Side-chain swaps in a minibinder against a Roadblock/LC7 protein

The target is a Roadblock/LC7 domain-containing protein from a Candidatus Lokiarchaeota archaeon.

Target sequence: MKKIISQIEAARFLNKVTENFPNFLAGIITDKHGFPIASKIPKNFPYKENLLALEAVARKRSFIKQSNYIKVKRFLNDGKTVRMLLLLRKPNKYVYAYKKLNKILASNYNHF

Starting binder sequence: DRIREFLETLSRERLERLFDILQEVLTILNRLHRRAQARGDEEGMERVARINKMVFRIVDMIDEVLDSM

The predicted pose of the binder on its target:
Amino acid sequence: MKKIISQIEAARFLNKVTENFPNFLAGIITDKHGFPIASKIPKNFPYKENLLALEAVARKRSFIKQSNYIKVKRFLNDGKTVRMLLLLRKPNKYVYAYKKLNKILASNYNHF
Amino acid sequence: DRIREFLETLSRERLERLFDILQEVLTILNRLHRRAQARGDEEGMERVARINKMVFRIVDMIDEVLDSM
Repeated sequence: MKKIISQIEAARFLNKVTENFPNFLAGIITDKHGFPIASKIPKNFPYKENLLALEAVARKRSFIKQSNYIKVKRFLNDGKTVRMLLLLRKPNKYVYAYKKLNKILASNYNHF
Repeated sequence: DRIREFLETLSRERLERLFDILQEVLTILNRLHRRAQARGDEEGMERVARINKMVFRIVDMIDEVLDSM
């Protein structure tokens, strides 16, 4: 039986990562098919969960067309079956936040 | 090709409406996938994933047509 990916664990991970980004707008964790596992989307954000999921798994086309957004995409495991998208507002000046993200990823890699 | 040709005949408003409807379909597919996963139905998960992929392709075509308008 394939491992069941916990929605609660994914939500906790997403919170842990995003709390380090003052320019955070929205985020999502999906499986390889784009099925949402957890998301953090403010009220009144112009894009819904499924559009973030599409963006997270998109290879060529961008569905979120805001030039003032930064899109951070990361795989959370070796099999590339769990993906994360973070949307951040430009300008990108939070170097420490990226260092923290990389540390969190290394500590939790393949947990999913 | 026939799907794209059909999409090109639609107004911007109808394309945007269809895009929104397909977002609702993706929500339903997510629920079906979760149900199949909860009961250990790997064949059901694969069927839903194939449908999900087809819906993504249609959404991609709609977005491309909208960009060309």

All structures and binding effects here are model predictions, and experiments might show something different.

For the binder swap F19W, the predicted outcome is essentially no change in affinity. Position 19, in the binder's second helix, rests against target L51 with either ring. The larger aromatic seems to fit without adding anything, so the starting design remains the template, the best design so far and the basis for the next mutant.

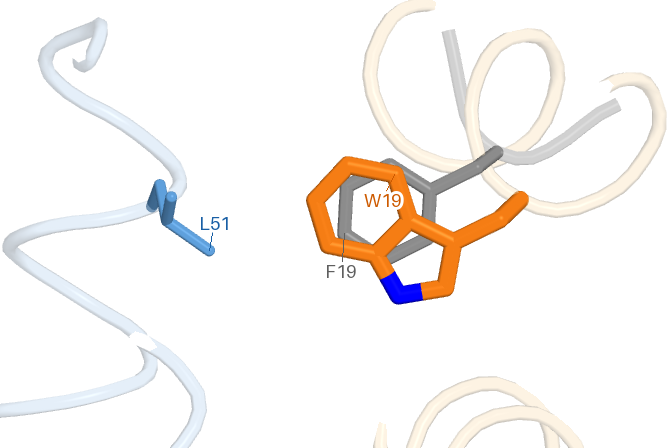
F19W beside target L51, with the old side chain in gray, the new one in orange and target residues in blue. These views use one predicted model apiece and draw its polar contacts as dashes; only those that persist from model to model count as bonds in the text.

Given N52I, the model expects greatly diminished binding. N52, in the binder's third helix, hydrogen-bonds to the backbone of target H33 and lies against F35 in the same loop. The mutant cannot be placed reliably, but isoleucine has no polar group to make that bond, which may explain the loss. N52 stays.

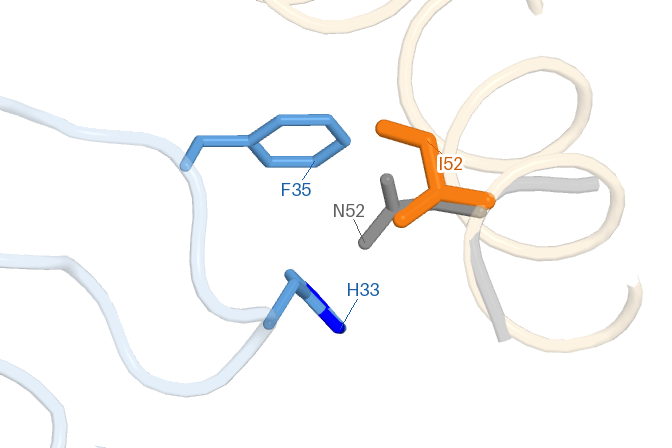
N52I laid onto the earlier design's pose, with target H33 and F35.

N52D on the binder brings predicted binding down relative to the template. Again the pose is uncertain. Aspartate has nearly the shape of asparagine but cannot donate a hydrogen bond, suggesting that this target loop prefers a donor. The swap is dropped.

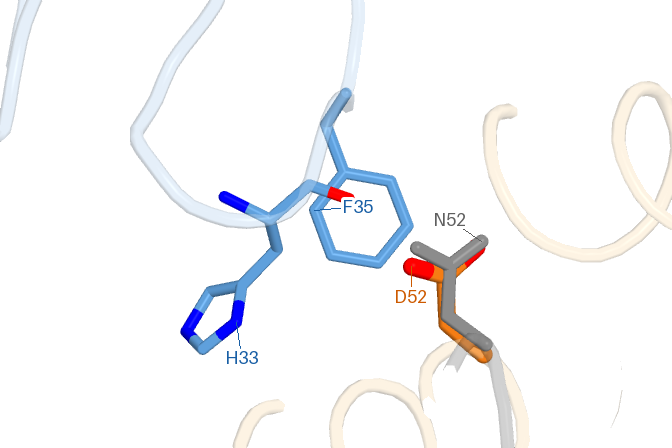
N52D with target H33 and F35.

According to the prediction, the V59M mutant binds the target far better than the template. In the third helix, valine lies against target F63, whereas methionine meets the helical residue L54. Its longer, flexible side chain probably reaches a hydrophobic surface that valine cannot. This mutant becomes the template.

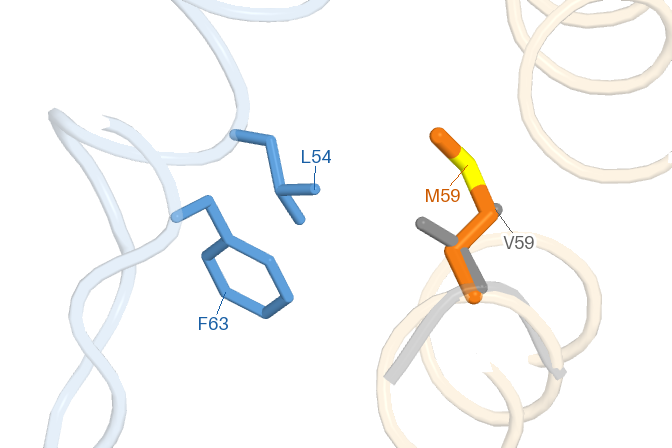
V59M with target L54 and F63.

F56L likely disfavors complex formation, with a large predicted loss. One turn from M59, the binder's F56 spans target G34, L54 and V57. Leucine keeps only L54, and M59 loses its own contact with that residue. Binder R34 gains a hydrogen bond to the backbone of target P36, but this apparently cannot make up for the missing ring. The template keeps F56.

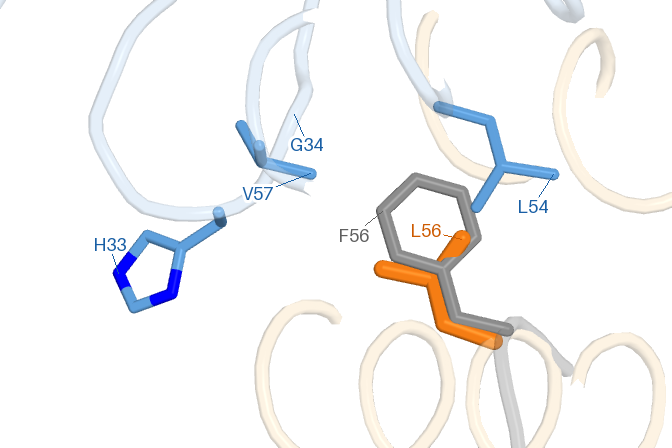
F56L with target H33, G34, L54 and V57.

The Q37W mutant comes out lower in predicted affinity. Q37, in the second helix, only grazes target I4, while tryptophan lies against M1 and K3 at the start of the target chain. The added contacts do not explain the loss, though they show that touching more of the target need not help. Q37 is retained.

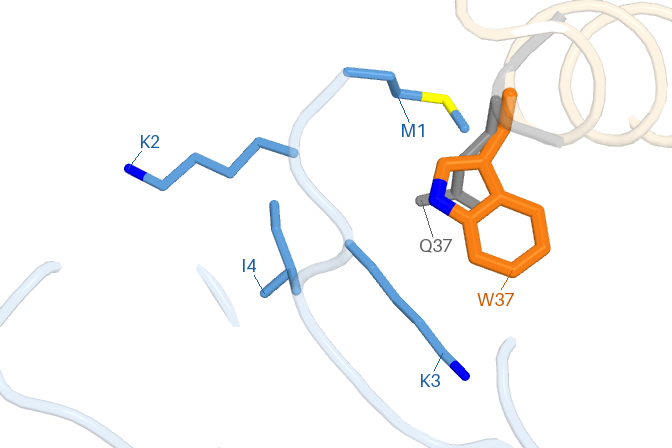
Q37W with target M1, K2, K3 and I4.

For F56Y, the predicted outcome is a gain of affinity. Tyrosine keeps the packing against target L54 and V57, though no longer against G34. Together with the leucine result, this suggests that the site wants an aromatic ring. No new hydrogen bond appears, so the benefit of the hydroxyl is unexplained. The template is now F56Y/V59M.

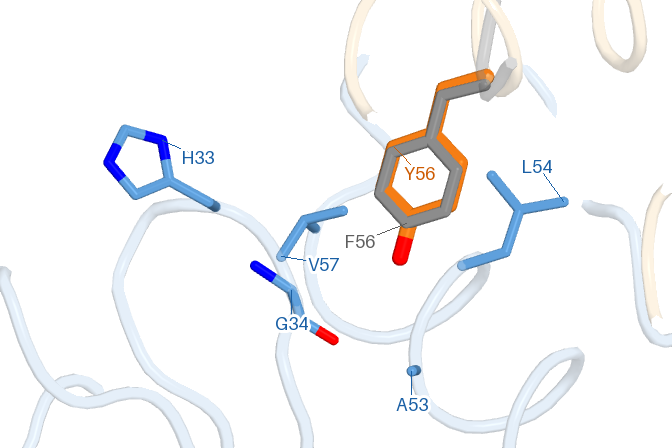
F56Y with target H33, G34, A53, L54 and V57.

Given A49I, the model expects binding to be about unaltered. A49, in the third helix, touches target H33, and isoleucine extends the contact to F35. This loop appears to have room for a larger hydrophobic group without rewarding it, and the swap is not carried forward.

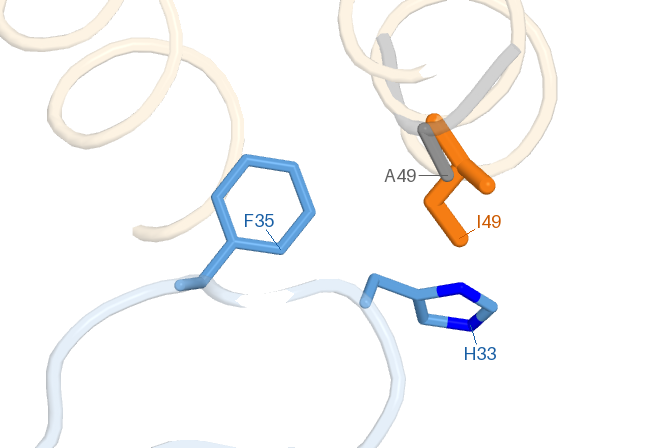
A49I with target H33 and F35.

D60G on the binder moves predicted binding up from the template. D60, in the third helix, forms a salt bridge with target R61 and packs against both R61 and F63, which glycine only brushes. The lost contacts do not account for a gain, and glycine usually destabilizes a helix. One possibility is that the swap relieves crowding of negative charge, since binder D63, E64 and D67 also gather near R61. The template becomes F56Y/V59M/D60G.

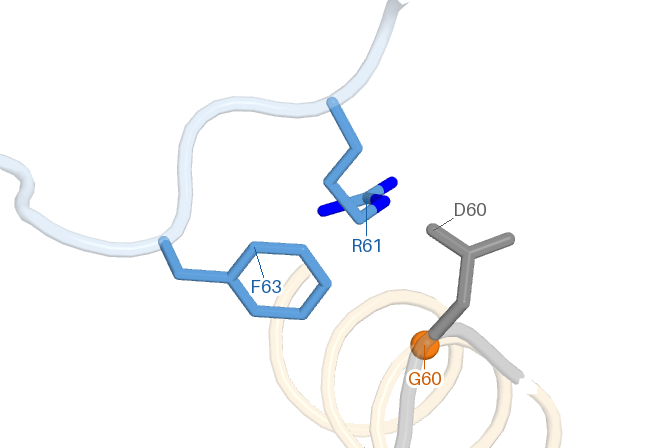
D60G with target R61 and F63.

According to the prediction, the D63N mutant binds far worse than the template. One turn beyond G60, the binder's D63 makes salt bridges to target R61 and K65 and packs against R61 and F63. Neutral asparagine makes only faint contact with target S62 and F63. The damage spreads, as binder E64 and D67 lose contacts with R61, and binder N30 loses its packing on target P36. The charge at 63 probably anchors this end of the helix, and D63 stays.

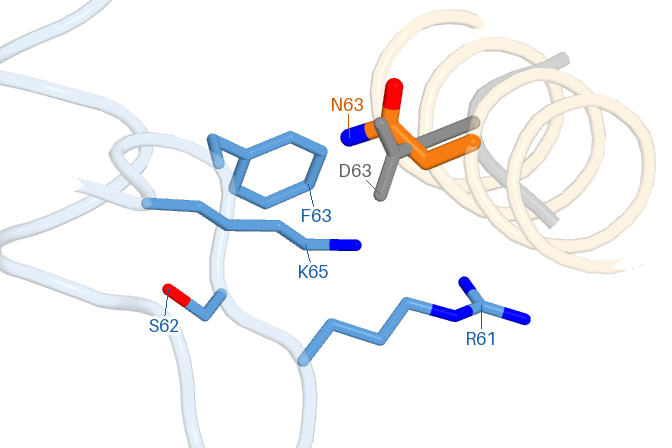
D63N with target R61, S62, F63 and K65.

F19H likely works strongly against complex formation. In the current template, F19 touches both L51 and F63 of the target, while the mutant has no dependable pose. Since tryptophan was tolerated here, histidine is probably too small or too polar for this hydrophobic patch. The swap is discarded.

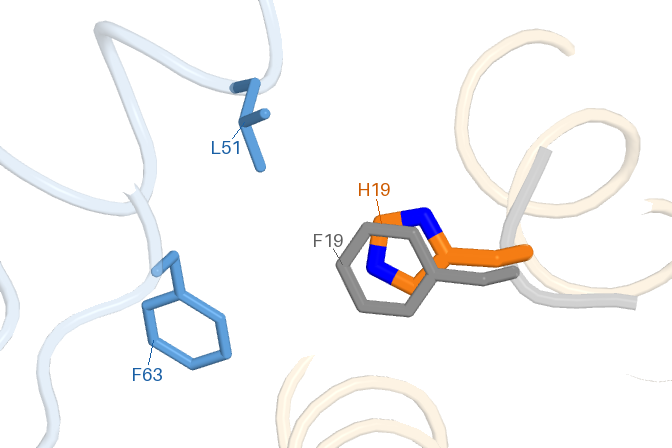
F19H with target L51 and F63.

The R34Q mutant comes out about level in predicted affinity. The binder's R34, in the second helix, only skims target K3, Q7 and P36, and glutamine retains just a faint touch on Q7. With so little contact, the arginine seems to contribute little in this template, which is left as it is.

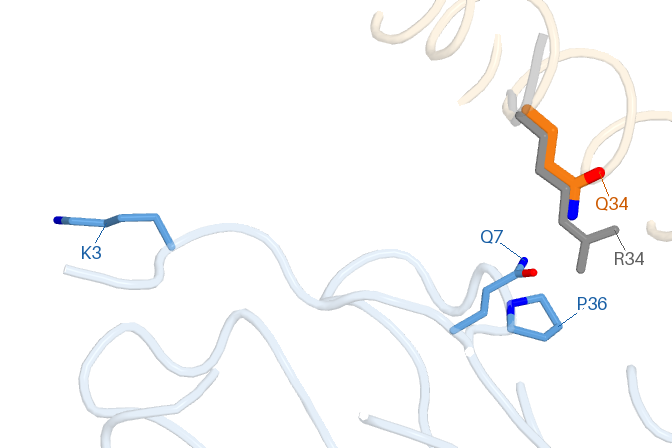
R34Q with target K3, Q7 and P36.

For L26K, the predicted outcome is a loss of affinity. L26, in the second helix, sits against target N50. Lysine keeps that contact and adds a hydrogen bond to the backbone of target G34. The cost of drawing a charged group out of water may outweigh the new bond. L26 is kept.

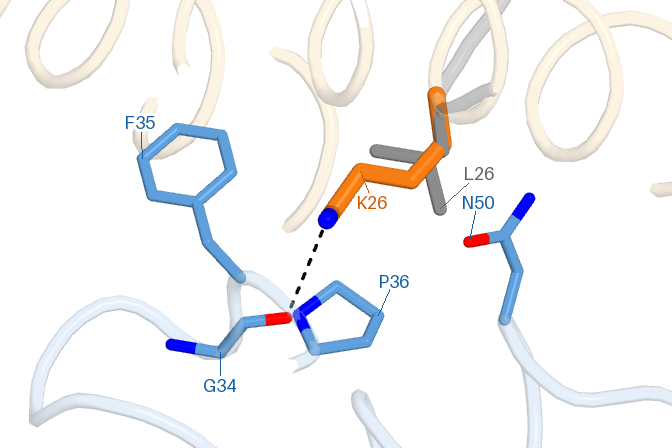
L26K with target G34, F35, P36 and N50.

Given Q23I, the model expects much the same binding as before. Q23, one turn earlier in that helix, hydrogen-bonds to target N50 through its own backbone. Isoleucine instead packs against target K48, N50 and L51. The exchange looks roughly even, suggesting that the glutamine side chain is dispensable, but the template does not change.

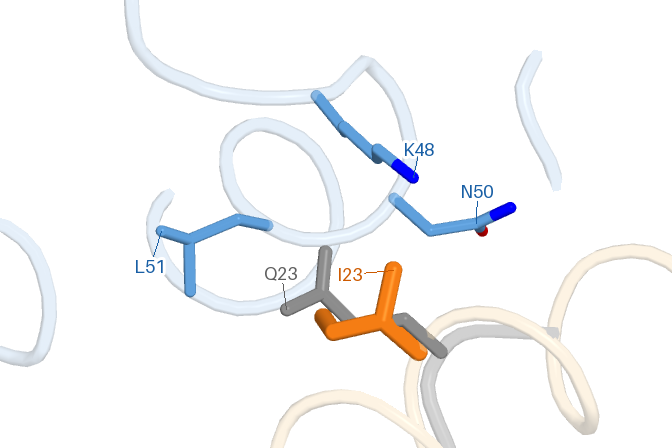
Q23I with target K48, N50 and L51.

M59F on the binder lowers predicted binding relative to the template. Phenylalanine keeps methionine's contact with target L54 and adds F63, so the contacts alone do not explain the decline. With valine also poorer, the site may need both reach and flexibility, which neither a short branched chain nor a rigid ring supplies. M59 remains.

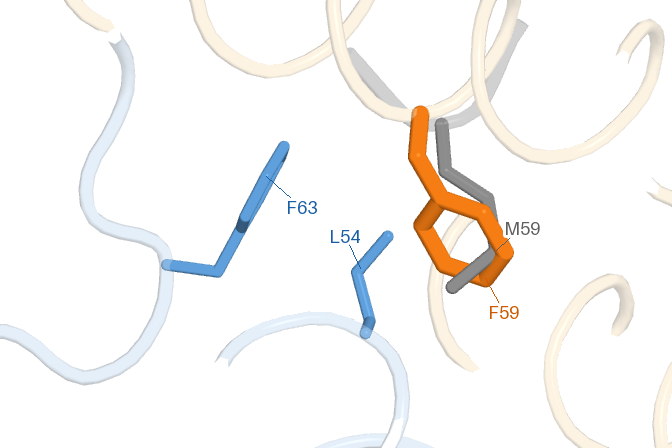
M59F with target L54 and F63.

According to the prediction, the N52R mutant binds about as well as the template. Arginine gives up asparagine's hydrogen bond to the backbone of target H33, makes one to the backbone of G34, and lies along H33, G34 and F35. Both tolerated residues can donate a hydrogen bond, whereas isoleucine and aspartate cannot, so donation to this loop seems to matter more than size. With no gain, N52 is kept.

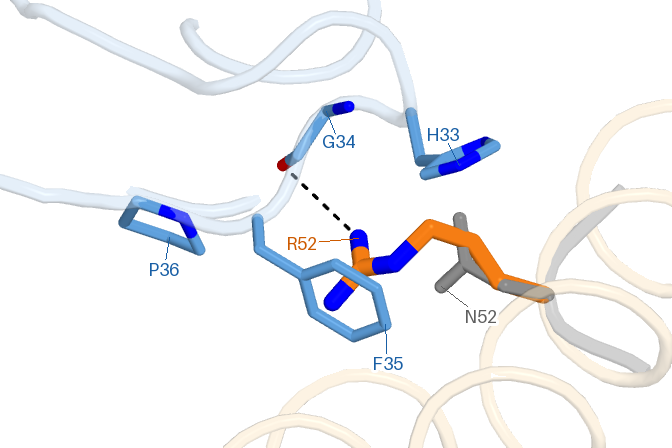
N52R with target H33, G34, F35 and P36.

Q23R likely disfavors complex formation by a wide margin. Arginine preserves the backbone hydrogen bond to target N50, adds another bond to it, and packs against N50 and L51. However, binder L26 and N30 both lose their contacts with N50, while N30 picks up target F35. Because isoleucine was tolerated, the long, charged side chain may be the problem, displacing its neighbors from N50. The swap is set aside.

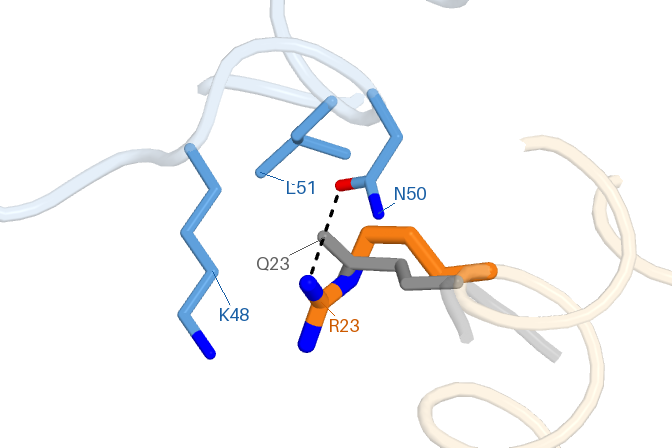
Q23R with target K48, N50 and L51.

The F19L mutant comes out down in predicted affinity. Where phenylalanine touches target L51 and F63, leucine holds no lasting contact. Hydrophobicity alone seems insufficient, and the results with tryptophan and histidine also point to a large, mostly nonpolar ring. F19 stays.

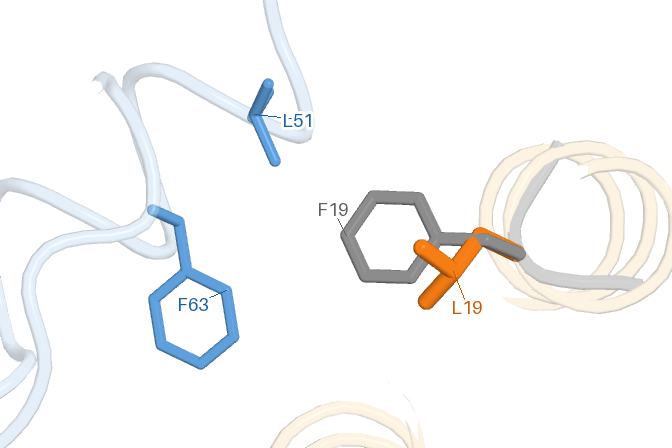
F19L with target L51 and F63.

The best design overall is F56Y/V59M/D60G, with all three swaps in the third helix. It is predicted to bind far better than the starting design, and its interface is modelled with confidence.

Final binder sequence: DRIREFLETLSRERLERLFDILQEVLTILNRLHRRAQARGDEEGMERVARINKMVYRIMGMIDEVLDSM

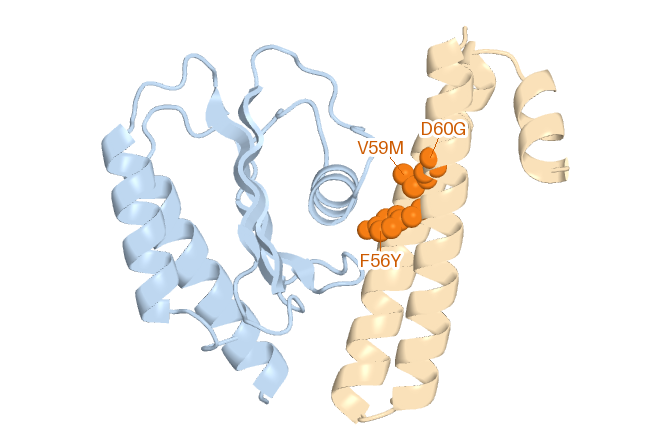
The whole final complex, with the target in pale blue, the binder in pale orange and the side chains that differ from the start as orange spheres.

The predictions favor a binder that covers the target's hydrophobic residues with well-matched shapes. That means an aromatic at binder position 56, preferably tyrosine, against target L54 and V57, a flexible methionine at 59 against L54, and phenylalanine or tryptophan at 19 against L51. They also favor a hydrogen-bond donor at 52 for the backbone of target H33 or G34, and aspartate at 63 facing target R61 and K65, accompanied by binder E64 and D67. At 60, glycine is preferred to another aspartate. Around target N50, they favor leaving the contacts of binder L26, T27 and N30 intact, while binder positions 34 and 49 tolerate the swaps tried.

The changes to avoid, by these predictions, are leucine at 19 or 56, histidine at 19, valine or phenylalanine at 59, isoleucine or aspartate at 52, and loss of the charge at 63. Arginine at 23, lysine at 26 and tryptophan at 37 are also disfavored, even though each adds contacts of its own.